The starting design is a 72-residue minibinder modelled against a DUF4242 domain-containing protein from Actinophytocola sp. Every structure and binding effect described here is a computational prediction, with no measurement behind it.

Target sequence: MREAARYVSVGQVIRSYLVECYWPGVTTAAYAETVDRVAATALPADGGVRFLGSLLVPVDEVVFYRFSGQSRTDVERACTAAELPFQRVLEYVTTAPTPHPA

Starting binder sequence: SKYNVQIIIMREEKHGKVIVRLAENVGGIAIYRKLELSEEEYKKFIEELEKELKEIEKKHNIKIEEEILEIR

Computed backbone of the complex, before any changes:
């Protein structure tokens, strides 16, 4: 028995990840060059990994790169492909501030 | 859009403490603070921060984008 055509497939779970990169001596120029490279590497779409942006933390000499993806392993593979060494890959959830109910 | 102020709060629990990394992104430059708080101190910190952000938005007629990232 053939089912009717599906317009919506079962959605895969997309999770958010921070990739922590300790970077002694980081400069804003080196950071910007690396961010451009990560954005331009055209991360494989196979795991649904998407680069969302980054945050330079100069006082701790750390960069956090934000990715979305289906698993930690997929994000780790994307980082390796982009030649982006990392210390930790941390899953996070975003909590928006809640406005007061009326 | 002229929204160029972002507040990013990264919350991570370690060894019974709450590690908070607060990043202020103003015009593409992030300024960062790191705090170690108890859970009660964290709740008070967030309440006071939210109050302060609302006052700043009102005083300067701007929007501040805020995200809280809870590390699993």

The binder's fourth strand runs alongside a target strand, with backbone hydrogen bonds from binder I68, E70 and R72 to target T95, V93 and E91. Binder M10, R21, L69 and I71 lie against a patch formed by target L18, F64, L90 and Y92, while binder A23 and A30 meet target L55. Salt bridges link binder E12 to target R88 and binder E67 to target R66. Each trial mutates the working design, the best so far, and is compared with it.

## Trial 1: A30S

For the A30S variant, we would expect binding on par with the working design's. Binder A30, in the third strand, rests against target L55, whereas serine makes no steady contact. Binder Y32 shifts from target V57 and V59 to L55 and L56, which may compensate. The mutation is not kept.

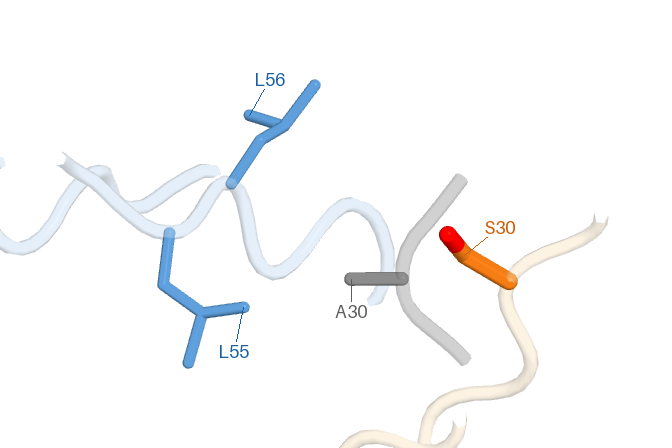
A30S beside target L55 and L56, with the old side chain gray, the new one orange and target residues blue. In every panel, a dashed line is a polar contact in that particular model; the description keeps to bonds found in a majority of the models.

## Trial 2: E66L

Variant E66L has a higher predicted affinity for the target. Both glutamate and leucine at this fourth-strand position lie against target P97. A proline ring offers no charged partner, so a nonpolar neighbour probably suits it better. E66L enters the working design.

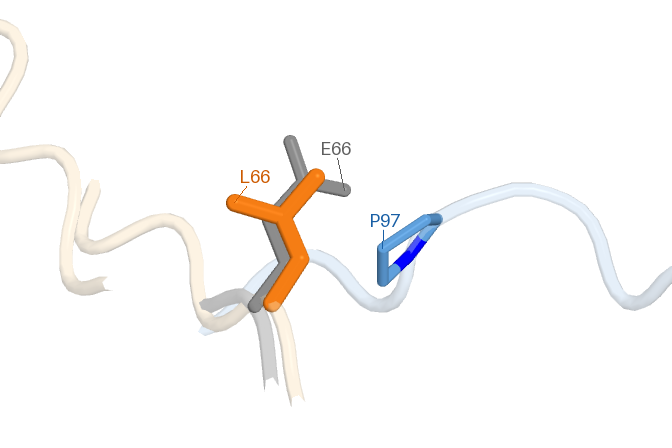
E66L beside target P97.

## Trial 3: R21H

The binder with R21H is predicted to fall far short of the working design. Here binder R21, in the second strand, lies against target F64 and forms a salt bridge with target D60. With histidine, no reliable bound arrangement emerges. The shorter, mostly neutral side chain plausibly lacks the reach and charge this site favors, and arginine stays.

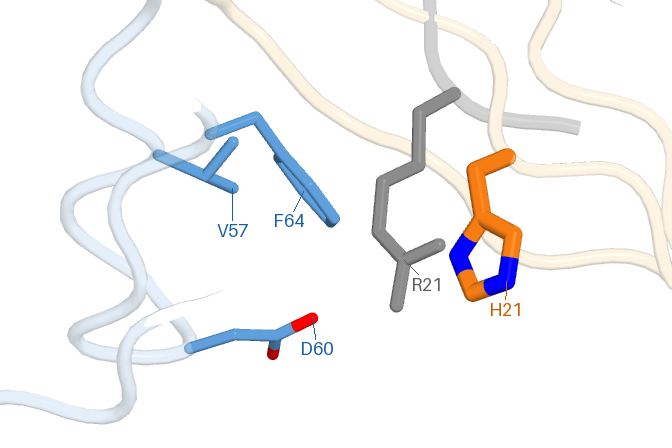
R21H with target V57, D60 and F64.

## Trial 4: E12K

The predicted consequence of E12K is weakened binding. Binder E12, in the first strand, pairs with target R88, but lysine finds no lasting partner, and binder R21 also loses target D60 and F64. Reversing the charge likely turns attraction to R88 into repulsion. Glutamate is retained.

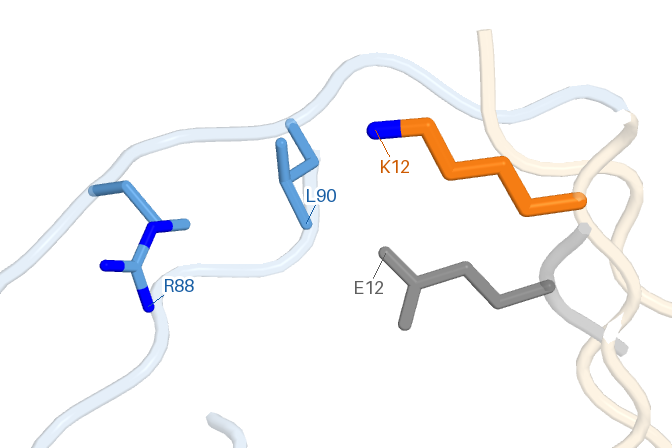
E12K with target R88 and L90.

## Trial 5: R21I and I68Q

With R21I and I68Q together, we would expect weaker binding. Binder I21 keeps neither of arginine's partners, target D60 and F64. Binder Q68 preserves the backbone hydrogen bond to target T95 but not the packing against it. The binder also loses its contacts from E12 to target R88, L66 to target P97 and L69 to target L18. The decline cannot be assigned to either mutation, and both are dropped.

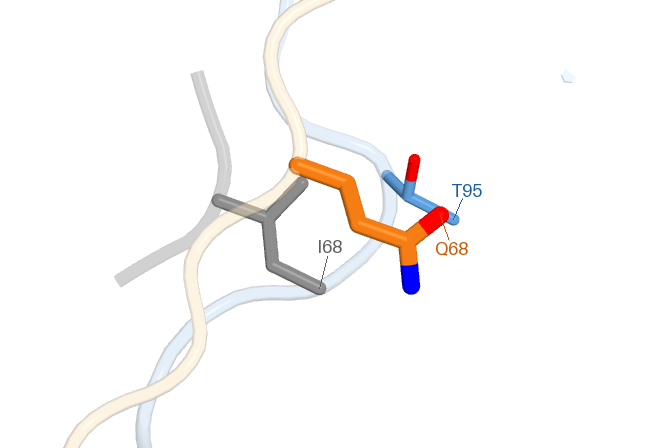
I68Q beside target T95.

## Trial 6: I71E

Variant I71E has a far lower predicted affinity. In the working design, binder I71 nestles against target L18 and L90; with glutamate, the complex cannot be modelled with confidence. Placing a charge against these leucines probably costs hydration with no salt bridge in return. Isoleucine stays.

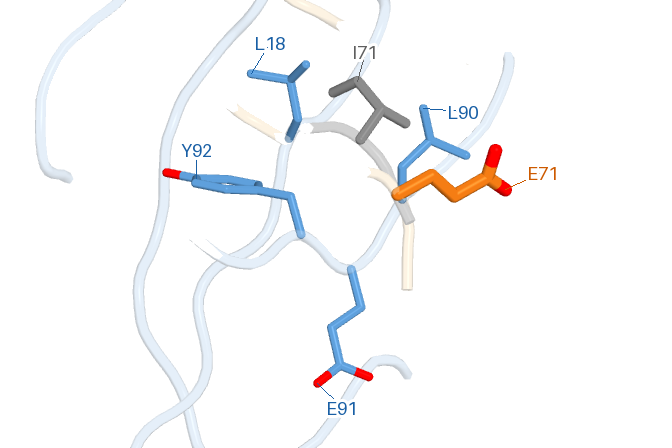
I71E among target L18, L90, E91 and Y92.

## Trial 7: I31A and L69Q

The binder with I31A and L69Q is predicted to underperform the working design. Binder I31 only grazes target P58, and alanine loses even that. Binder L69 contacts target L18, R66 and Y92, of which glutamine keeps only Y92, while binder A23 leaves target L55. A polar group in leucine's place is a plausible cause, though I31A may contribute. Neither is kept.

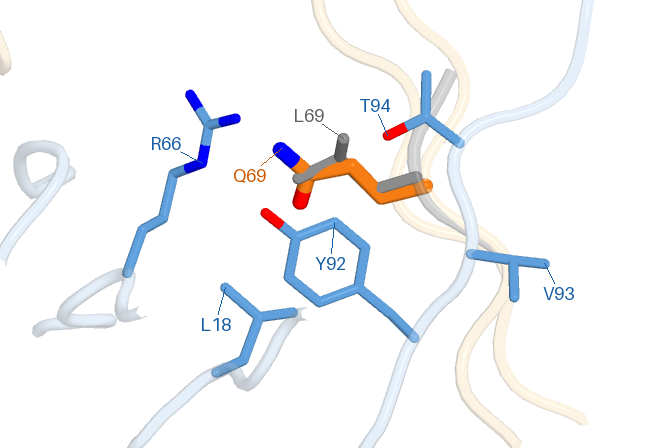
L69Q among target L18, R66, Y92, V93 and T94.

## Trial 8: A23V

The expected consequence of A23V is weakened binding. Binder A23, in the second strand, sits against target L55. Valine gives up that contact and merely brushes target V57, although binder I8 now reaches L55. Branching close to the backbone may fit poorly here, so alanine remains.

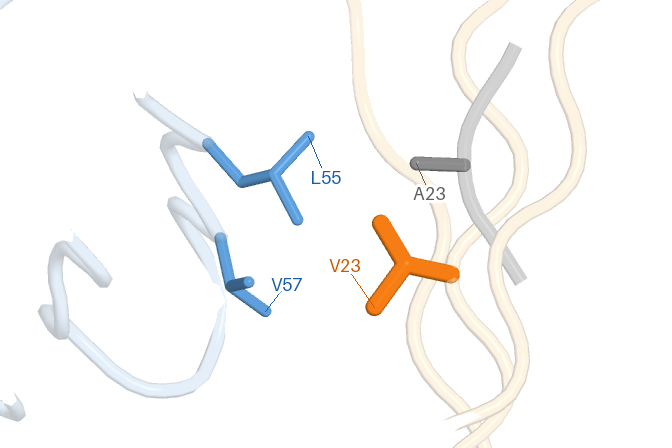
A23V with target L55 and V57.

## Trial 9: I71M and R72N

For the variant with I71M and R72N, we would expect essentially unchanged binding. Binder M71 keeps target L18 and L90 and adds Y92, consistent with a site that accepts nonpolar chains. Binder N72 scarcely meets target E91, losing arginine's backbone hydrogen bond to it and the packing against E91 and Y92. Among other shifts, binder I29 gains target P58 and binder R21 loses target D60. Gains and losses may cancel, and the pair is not adopted.

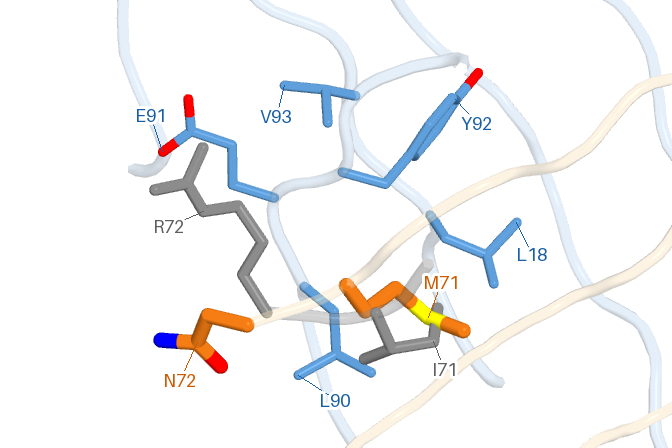
I71M and R72N with target L18, L90, E91, Y92 and V93.

## Trial 10: A23L and Y32A

The variant combining A23L and Y32A has a higher predicted affinity. Binder L23 holds the contact with target L55 that valine lost, perhaps because leucine branches farther from the backbone. Binder Y32 has no steady contact in the current working design, and alanine lightly touches target V57, V59 and D60.

Binder R21 gains a salt bridge with target E20 and binder I29 meets target P58, while binder L69 and I71 leave target L18. This suggests the binder settles differently, but neither mutation can be credited alone. Both enter the working design.

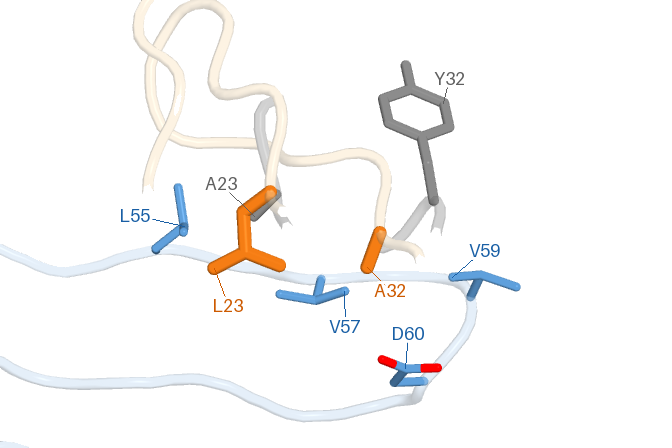
Y32A and A23L with target L55, V57, V59 and D60, the old binder laid onto the new pose.

## Trial 11: L66V

The binder with L66V is predicted to match the working design. Binder L66 now only skims target P97, and valine sits more firmly against it. The closer contact brings no evident benefit, so leucine stays.

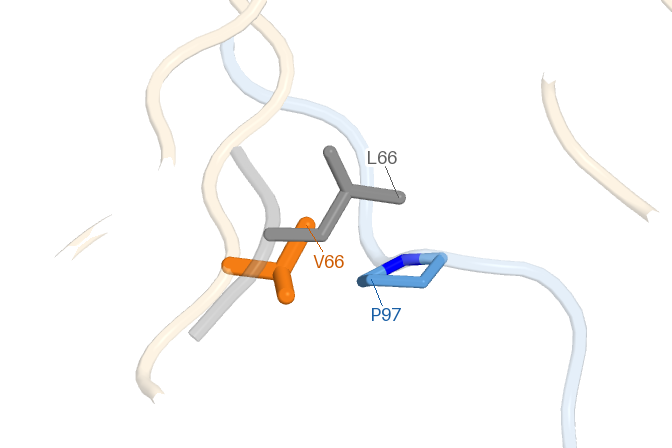
L66V beside target P97.

## Trial 12: L66F

The predicted consequence of L66F is preserved binding. Phenylalanine also makes fuller contact with target P97 than leucine does. Since valine, leucine and phenylalanine fare alike, nonpolar character seems to matter more than size at binder position 66. The working design is unchanged.

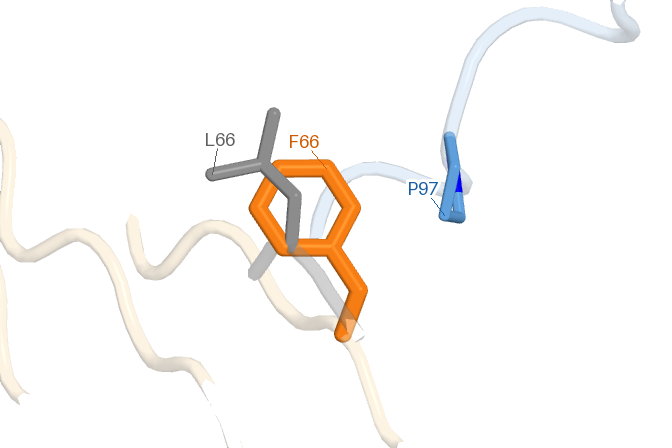
L66F beside target P97.

## Trial 13: K54G

For the K54G variant, we would expect binding on par with the working design's. Neither lysine nor glycine at this position in the binder's helix makes steady contact with the target, which probably explains the tolerance. Glycine generally destabilizes helices, but no penalty is apparent here. It is not adopted.

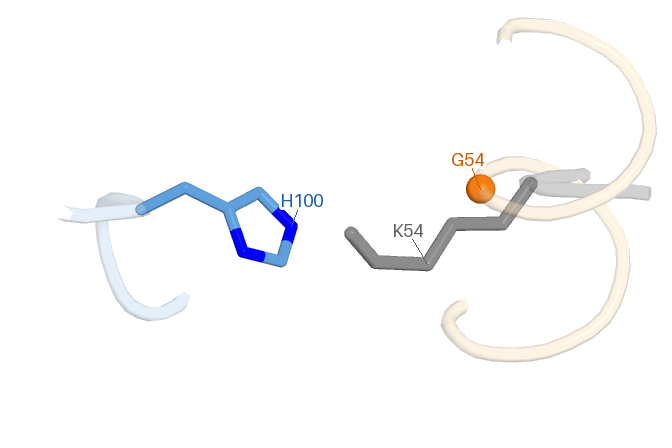
K54G with target H100.

## Trial 14: R21K and L23V

The variant carrying R21K and L23V has a lower predicted affinity. Binder K21 keeps target D60 and F64 but lacks arginine's salt bridge with target E20. Binder V23 makes only glancing contact with target L55, and binder G28 loses its backbone hydrogen bond to target L56. The result echoes A23V, although this trial cannot separate the two mutations. Both are discarded.

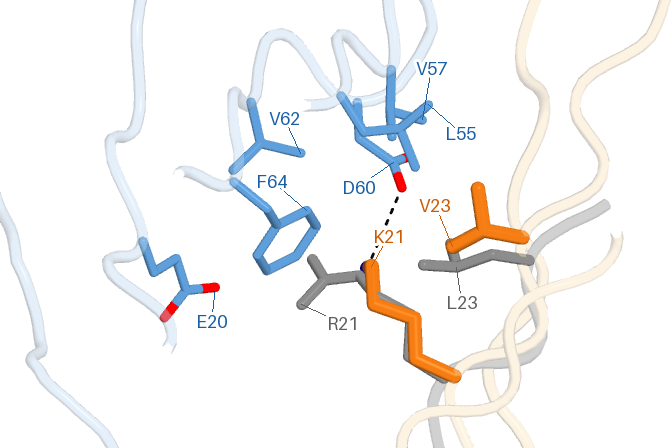
R21K and L23V with target E20, L55, V57, D60, V62 and F64.

## Trial 15: I29Y and R72W

The binder with I29Y and R72W is predicted to bind less well than the working design. Binder Y29 keeps isoleucine's contacts with target L56 and P58 and adds T28. Binder W72 retains the backbone hydrogen bond to target E91 and the packing against E91 and V93, while binder L69 and I71 regain target L18. These contacts do not explain the decline, and neither mutation is kept.

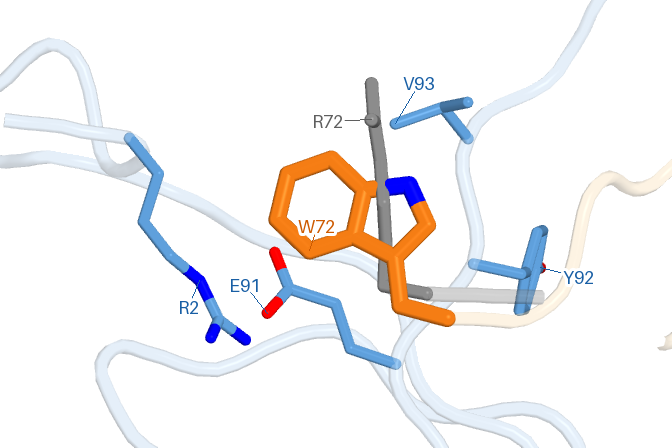
R72W with target R2, E91, Y92 and V93.

## Trial 16: N25A

The predicted consequence of N25A is greatly strengthened binding. Binder N25, in the second strand, presses against target L55, whereas alanine only brushes it. Binder L23 gains target F64, while binder R21 loses its bridge to target D60 and comes near the like-charged target R88.

Removing a polar amide from beside a leucine may let the nonpolar surfaces fit together better, though the contacts alone hardly account for so large a gain. N25A enters the working design.

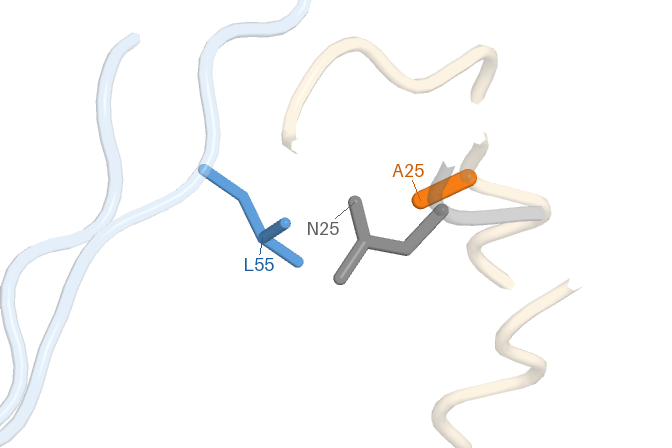
N25A beside target L55.

## Trial 17: I68R

For the I68R variant, we would expect similar binding. Arginine keeps both the backbone hydrogen bond to target T95 and the packing against it. That bond needs no particular side chain, and arginine's aliphatic stem can probably stand in for isoleucine. The mutation is not carried forward.

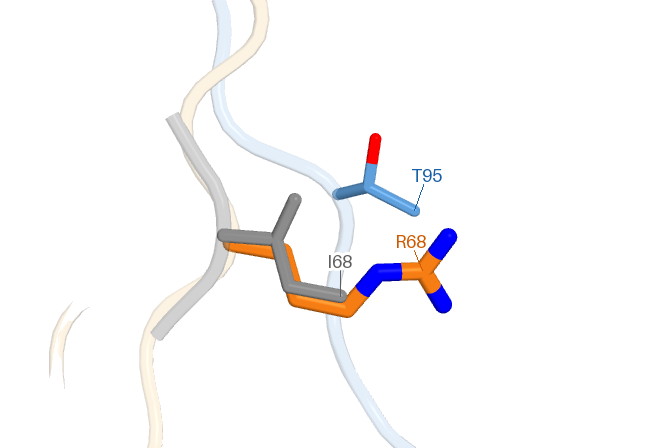
I68R beside target T95.

## Trial 18: R21K

Variant R21K has a predicted affinity similar to the working design's. Lysine stays against target F64, giving up both the salt bridge with target E20 and the unfavorable approach to target R88, changes that may offset each other. This points toward L23V as the liability in trial 14, although the working design has changed since. Arginine is retained.

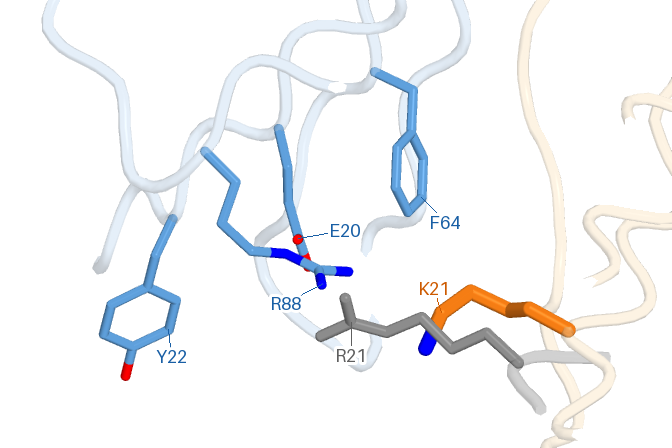
R21K with target E20, Y22, F64 and R88.

## What this target wants from a binder

The best design overall carries A23L, N25A, Y32A and E66L. Its interface is modelled with confidence, and it is predicted to bind far better than the starting design.

Final binder sequence: SKYNVQIIIMREEKHGKVIVRLLEAVGGIAIARKLELSEEEYKKFIEELEKELKEIEKKHNIKIELEILEIR

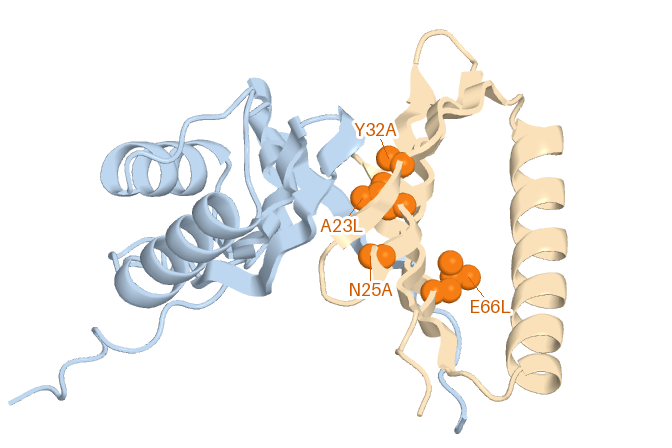
The final complex, with the target pale blue, the binder pale orange and side chains that differ from the start as orange spheres.

The predictions favor a binder anchored by backbone hydrogen bonds, from its positions 68, 70 and 72 to target T95, V93 and E91, and from positions 28 and 30 to target L56. Around these they favor nonpolar side chains: isoleucine or perhaps methionine at binder 71 against target L90, leucine, valine or phenylalanine at 66 against target P97, and probably leucine at 69 against target Y92. Near target L55 and F64, they favor a small alanine at binder 25 and leucine at 23, the latter introduced only together with alanine at 32.

Charge is favored in specific places: glutamate at binder 12 opposite target R88, and a long, positive arginine or lysine at 21 over target F64. Binder M10, I29 and E67 also make contacts but are never varied alone, while positions 54 and 68 tolerate the single substitutions tried. The predictions argue against lysine at binder 12, histidine at 21, valine at 23, asparagine at 25 and glutamate at 66 or 71.